Student: The target is the ribonuclease P protein component from Actinomycetota.

Target sequence: MLAAPSRLRQSADFQQTVRQGVRAGRPHLVVHLLFRQVEEPARIGFTVGAQVGGSVTRHRVTRQLRALSQPLLRTLPAGTNVVVRALPNAATVGFQTLAAELPEALSSALRKAQR

Starting binder: EIIVRAREINDGDTPPSLLFEFEDDDGRRTVYILIIRDRDDDGRERDYIVIFWTDDNGDINVIIIVIN

Structure prediction before any mutation:
Amino acid sequence: MLAAPSRLRQSADFQQTVRQGVRAGRPHLVVHLLFRQVEEPARIGFTVGAQVGGSVTRHRVTRQLRALSQPLLRTLPAGTNVVVRALPNAATVGFQTLAAELPEALSSALRKAQR
Amino acid sequence: EIIVRAREINDGDTPPSLLFEFEDDDGRRTVYILIIRDRDDDGRERDYIVIFWTDDNGDINVIIIVIN
């Protein structure tokens, strides 16, 4: 498990990924993805803002996205930074919807980034 | 020949779950299976088997099986 080294934090890398990365959206989430051109493990971070809901709701959405990211990290090329941003309506759906949307958003972002 | 690796995910920030990685000897086909209990669209806790693989086009595919 590379949870700690593979997790993006609120940092310059996080901001760079959002500002400079490609973007691919689904109805309940958006993926930002940036290749860093380094030989380091891929990293993934999450943004679940106050518009999603209260503290309990935001923690639930974050946990669901984090659980899905565990196998998905293994599909990413080295040096890839990803930020998954929950849209305000993300709390209205559950695990099954997020599990369908996150892989598709990642695939779309990867295709865009490889152009 | 298929190589199977299994690991328990318990990093304190996610619910406990099992992750299986299935890989042939050449590394051409890697399938990930996540077994997890989580909350669904109707607010109920459900058990899931989630199967991921990357196809030949590089796209990530998913199959979601709800057990209960």
């Amino acid at each position: 498990m590379l949870a700690a080294p593979s997790r993006l934090r609120q940092s310059a890398d996080f901001q760079q990924t959002v500002r400079q990365g490609v973007r691919a959206g689904r109805p309940h989430l958006v993926v930002h993805l940036l290749f860093r051109q380094v030989e380091e493990p891929a990293r993934i971070g999450f943004t679940v803002g106050a518009q999603v809901g209260g503290s309990v709701t935001r923690h639930r959405v974050t946990r669901q996205l984090r659980a899905l990211s565990q196998p998905l990290l293994r599909t990413l090329p080295a040096g890839t930074n990803v930020v998954v941003r929950a849209l305000p309506n993300a709390a209205t759906v559950g695990f099954q919807t997020l599990a369908a949307e996150l892989p598709e958003a990642l695939s779309s972002a990867l295709r865009k980034a490889q152009r | 020949e298929i190589i199977v690796r299994a690991r328990e995910i318990n990093d304190g920030d996610t619910p406990p779950s099992l992750l299986f990685e299935f890989e042939d000897d050449d590394g051409r086909r890697t399938v990930y299976i996540l077994i997890i209990r989580d909350r669904d669209d109707d607010g109920r806790e459900r058990d899931y088997i989630v199967i991921f693989w990357t196809d030949d086009n590089g796209d990530i595919n998913v199959i979601i099986i709800v057990i209960n």

Tutor: All structures and effects on binding here are computed, not measured.

Student: Would R7Y+I9P tighten or loosen the grip on the target?

Tutor: Loosen it, by prediction. Binder Tyr7 replaces a like-charge encounter with target Arg74 with a hydrogen bond, but Pro9 loses the packing of Ile9 against target Gln70. Proline lacks a backbone NH and may disturb the first strand, outweighing any gain.

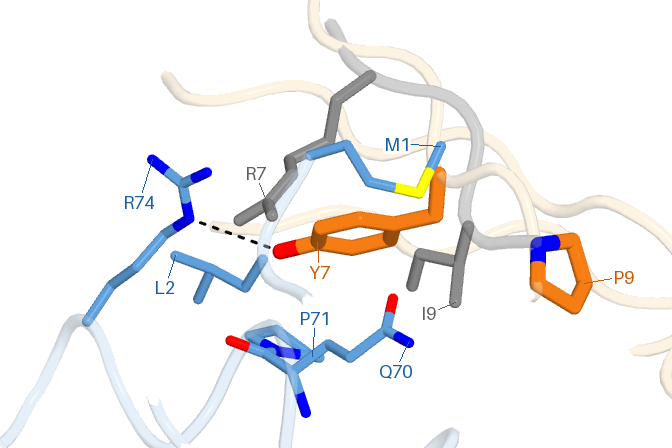
R7Y+I9P near target Met1, Gln70 and Arg74, with the old binder overlaid on the new pose, old side chains gray, new ones orange and target residues blue. These views use one predicted model apiece and draw its polar contacts as dashes; the text counts only contacts that most of the models share.

Student: How does V50S+F52A compare with the starting design in affinity?

Tutor: It is predicted to fall far short. Binder Val50 rested against target Phe95, and Phe52 against target Pro71, Leu72 and Pro103. The mutant cannot be placed reliably, plausibly because serine and alanine leave too little nonpolar surface to cover that patch.

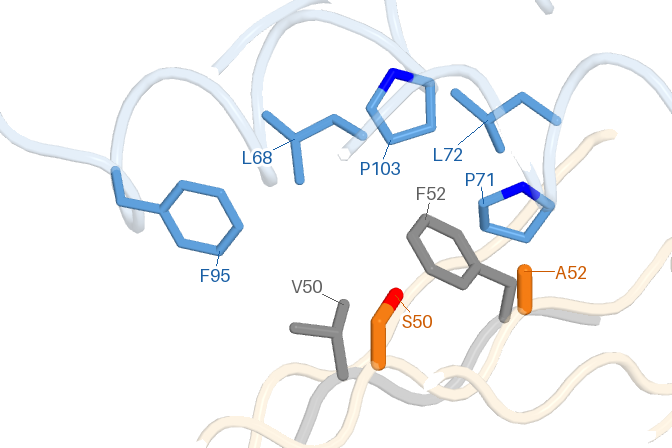
V50S+F52A beside target Pro71, Leu72, Phe95 and Pro103.

Student: Is binding preserved, improved or reduced following Y32W+R39Y?

Tutor: Preserved, in the model. Binder Trp32 covers target Pro71, Arg74 and Thr75 just as tyrosine did. Tyr39 removes a positive charge near target Arg60 but loses the backbone hydrogen bond to target Gln64, so the effects may cancel. The starting sequence remains the working design.

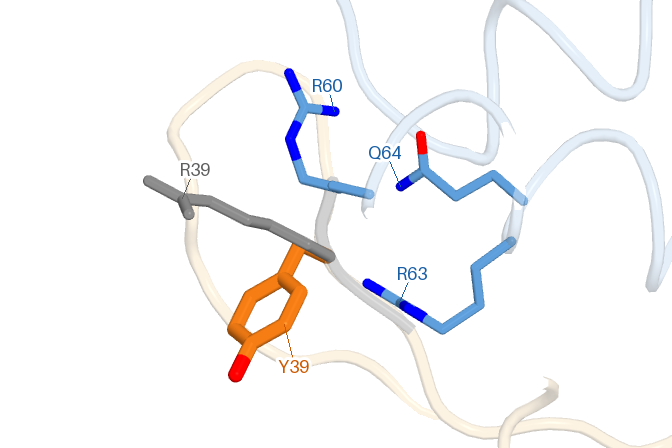
R39Y beside target Arg60, Arg63 and Gln64.

Student: Is the interaction likely to be reinforced by R39L+I60V?

Tutor: No, it is predicted to be undermined. Binder Leu39 also loses the bond to target Gln64, while the shorter Val60 no longer reaches target Leu72 and Leu106. Since the previous mutant tolerated a similar loss at 39, I suspect the valine, though it is not isolated.

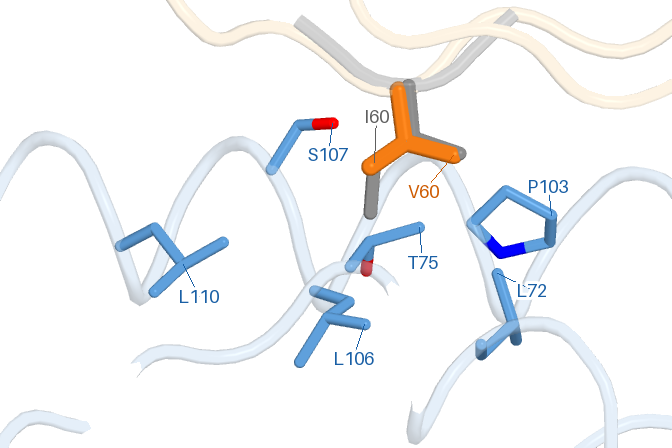
I60V among target Leu72, Thr75, Pro103 and Leu106.

Student: What does Y48W+I64W do to the interaction?

Tutor: It loosens the modelled interaction. Binder Trp48 keeps target Phe95 and adds Gln96, and Trp64 meets the same residues as isoleucine. Elsewhere, binder Arg39 loses its bond to target Gln64, and Ile60 leaves target Thr75. The bulky rings may shift how the sheet sits.

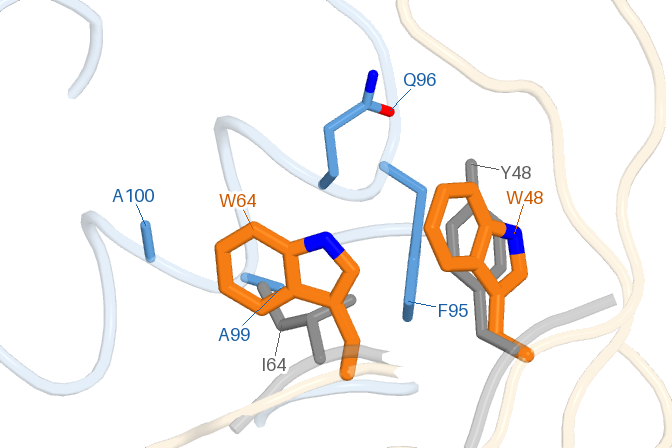
Y48W+I64W against target Phe95, Gln96, Ala99 and Ala100.

Student: Would R7Y+V31I be a stronger or a weaker candidate?

Tutor: Much weaker, the prediction suggests. Binder Arg7 lay near target Arg74, and Val31 had no lasting contact with the target. No dependable bound arrangement emerges for the mutant, and the old contacts do not explain so large a drop.

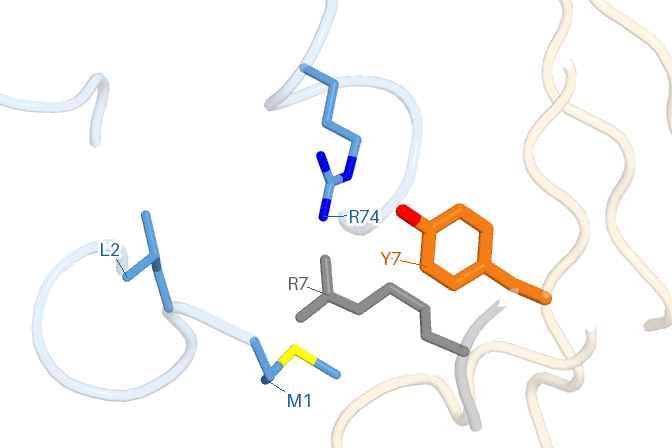
R7Y near target Met1, Leu2 and Arg74, with the mutant overlaid on the earlier pose.

Student: Would L19N+D59S tighten or loosen the grip?

Tutor: Loosen it greatly, as computed. Binder Leu19 lay against target Pro71, and Asp59 formed a salt bridge with target Arg111. The mutant's placement is uncertain, but giving up a hydrophobic side chain, a complementary charge or both could be responsible.

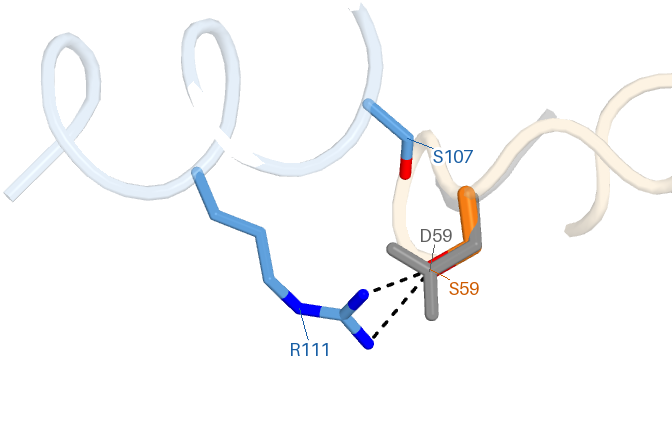
D59S beside target Ser107 and Arg111.

Student: How does R39E+Y48F compare with the working design?

Tutor: It outperforms it in predicted affinity and becomes the working design. Binder Glu39 turns the repulsion with target Arg60 into a salt bridge and keeps the backbone bonds to target Gln64 and Phe95. Phe48 touches target Gln96 as well as Phe95, and binder Asp38 gains a salt bridge to target Arg63. Matching this arginine-rich helix with an acid is a plausible cause, though Phe48 may contribute.

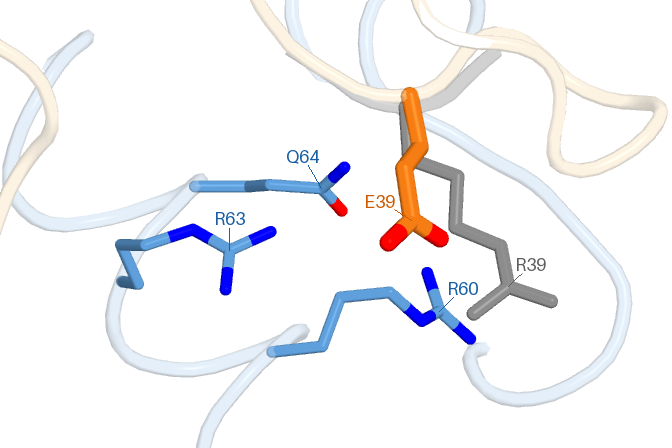
R39E facing target Arg60, Arg63 and Gln64.

Student: Is binding preserved, improved or reduced by F20E+Y32I?

Tutor: Reduced, by prediction. Binder Tyr32 spanned target Pro71, Arg74 and Thr75, whereas isoleucine reaches only Pro71, suggesting that a broad ring suits this spot. Binder position 20 has no persistent target contact either way, but glutamate there might unsettle the fold.

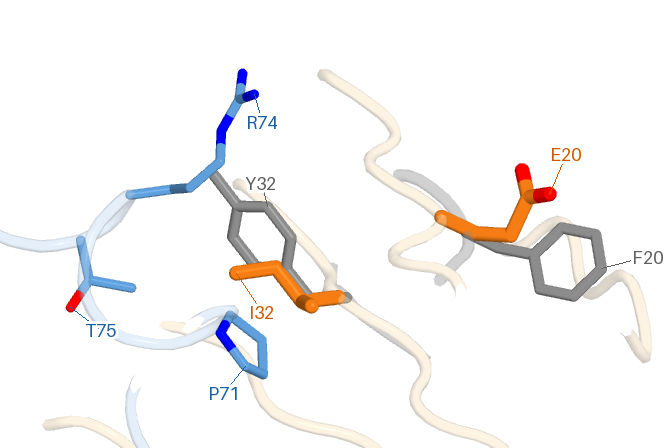
F20E+Y32I with target Pro71, Arg74 and Thr75.

Student: Is T14G+I36T likely to reinforce the interaction?

Tutor: Yes, in the model, and both substitutions carry forward. Binder Gly14 gives up threonine's contacts with target Arg63 and Arg66, while Thr36 stays against target Phe95. Binder Asp13 gains packing with target His59, and Leu34 with target Leu68. A more flexible loop may let the sheet settle, but the contacts give no clear explanation.

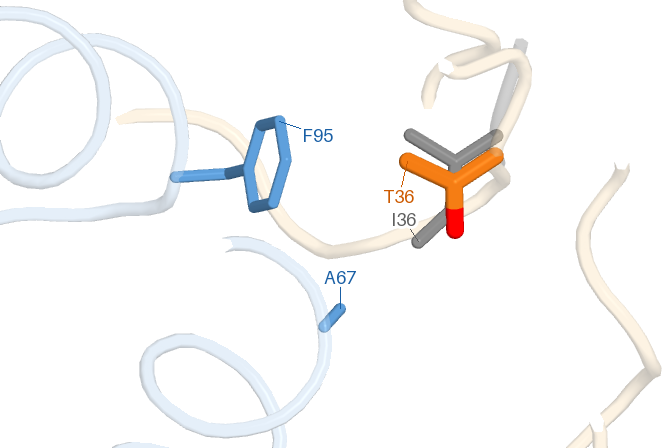
I36T beside target Ala67 and Phe95.

Student: Say what E39D+F48Y does to the interaction.

Tutor: It is expected to loosen it. The shorter binder Asp39 pairs with target Arg63 instead of Arg60, and Tyr48 loses target Gln96. Glutamate's reach may matter, as may a ring without the hydroxyl; this pair cannot separate them.

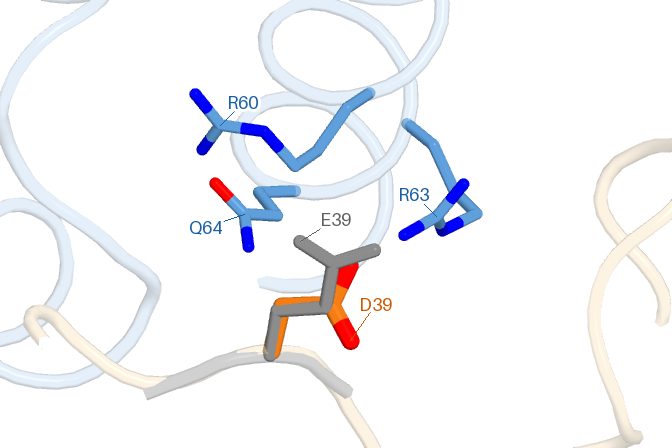
E39D near target Arg60, Arg63 and Gln64.

Student: Would D11Q+D13Y make a stronger or a weaker candidate?

Tutor: Neither; it is predicted to be about equivalent, so the working design stays. Binder Gln11 and Tyr13 both gain packing against target Arg63, but the hydrogen bond from Asp13 to target His59 goes. This loop seems to trade contacts with little consequence.

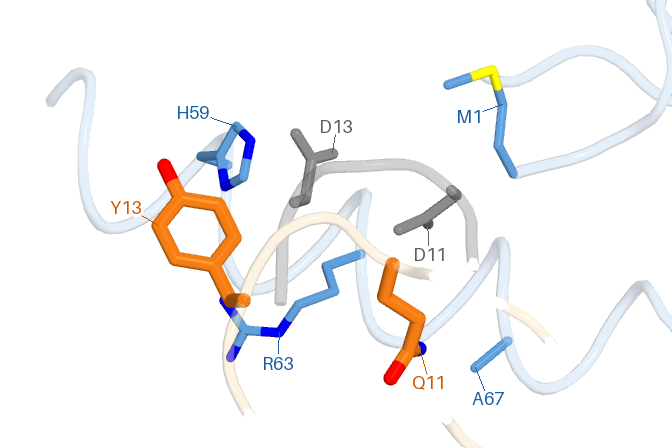
D11Q+D13Y near target His59 and Arg63, with the old binder overlaid on the new pose.

Student: Does N10Y+D41T tighten or loosen the grip?

Tutor: It loosens the predicted grip. Binder Thr41 keeps the hydrogen bond to the backbone of target Gly94 and picks up Val93, but loses aspartate's bond to Thr97 and its packing against Gln96. Binder Asp13 also leaves target His59. A new backbone bond between binder Tyr10 and target Met1 apparently cannot compensate.

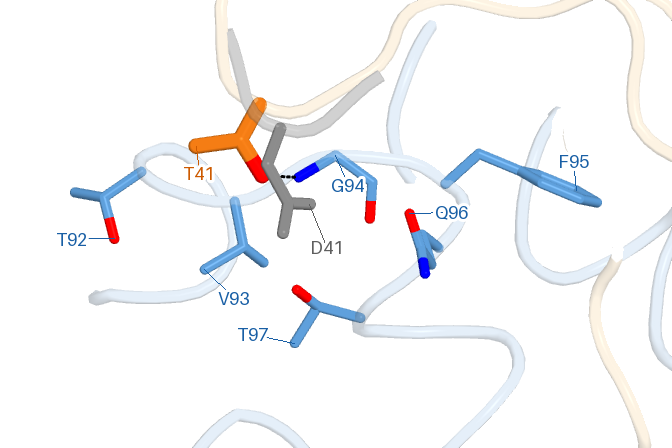
D41T beside target Val93, Gly94, Gln96 and Thr97.

Student: How does D59S+I60Y compare in affinity?

Tutor: It closely matches the working design in the prediction and is not kept. Binder Ser59 reduces the salt bridge with target Arg111 to a hydrogen bond. Tyr60 adds packing against target Thr75, Leu106, Ser107 and Leu110, and hydrogen-bonds to Thr75. The wider coverage may offset the lost charge.

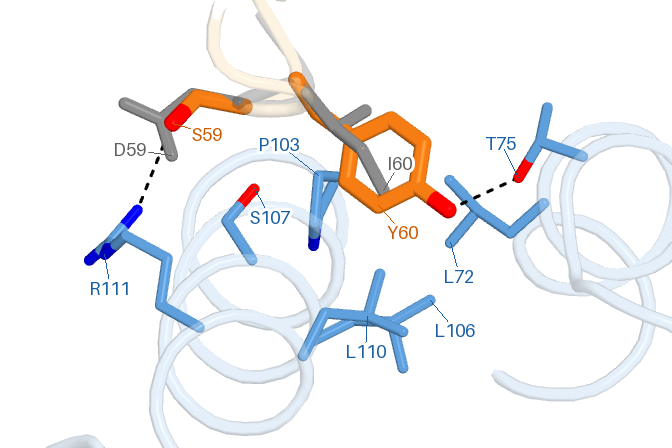
D59S+I60Y among target Thr75, Leu106, Ser107, Leu110 and Arg111.

Student: Is binding preserved, improved or reduced after D38W+F48L?

Tutor: Sharply reduced, as modelled. Binder Trp38 lies against target Arg63, Gln64, Ala67 and Phe95, but forfeits aspartate's salt bridge to Arg63 and hydrogen bond to Gln64. Binder Leu48 keeps target Phe95 and loses Gln96. Bulk seems a poor replacement for those polar links, although losing the ring at 48 may also hurt.

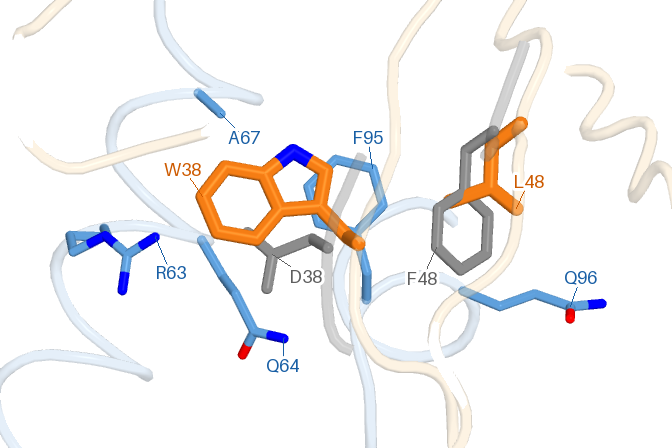
D38W+F48L with target Arg63, Gln64, Ala67, Phe95 and Gln96.

Student: Is the interaction likely to be reinforced by R7Y+V50L?

Tutor: Yes, by prediction, and this becomes the working design. Binder Tyr7 only grazes target Arg74 but removes a like charge beside it. That arginine gains contact with binder Leu19 and loses its salt bridge to binder Glu21. Leu50 still meets target Phe95, perhaps filling the space better than valine. R7Y also appeared in two losing mutants, so its partner seems to matter, and neither substitution can take sole credit.

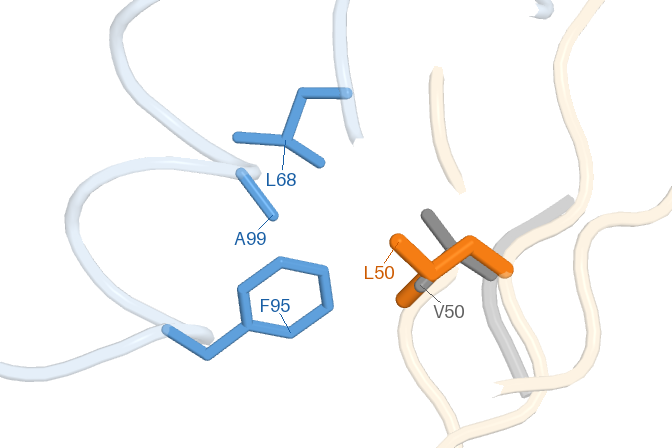
V50L beside target Leu68, Phe95 and Ala99.

Student: Which design is best overall?

Tutor: That one, combining R7Y+T14G+I36T+R39E+Y48F+V50L. It is predicted to bind far better than the start, with a confidently modelled interface.

Final binder: EIIVRAYEINDGDGPPSLLFEFEDDDGRRTVYILITRDEDDDGRERDFILIFWTDDNGDINVIIIVIN

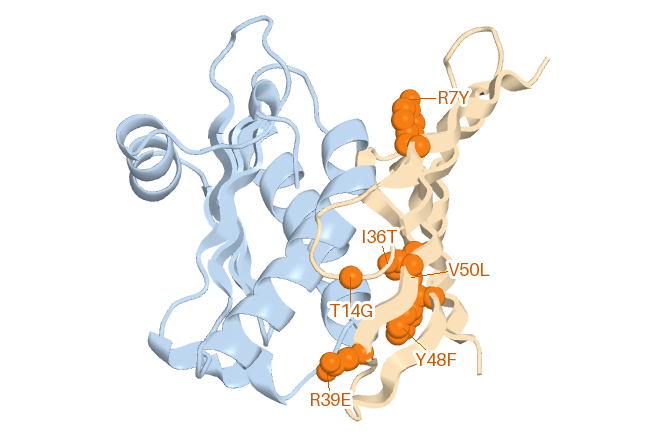
The final complex, with the target pale blue, the binder pale orange and side chains that differ from the start as orange spheres.

Student: What does this target want from a binder?

Tutor: The predictions favor a largely hydrophobic sheet with acidic edges. Binder Thr36, Phe48 and Leu50 gather around target Phe95, while Phe52 and Ile60 cover the patch formed by target Pro71, Leu72, Pro103 and Leu106. Binder Leu19 and an aromatic ring at 32 suit target Pro71 and Arg74.

At the edges, they favor binder Asp38 for target Arg63 and Gln64, Glu39 for target Arg60, and Asp41 for target Gly94 and Thr97. Binder Asp59 pairs with target Arg111, though serine is tolerated alongside Tyr60.

They disfavor mutants that shrink binder positions 32, 52 or 60, remove the acids at 38 or 41, put proline in the first strand, or place tryptophans at both 48 and 64. Since the substitutions come in pairs, each single-position preference remains an inference.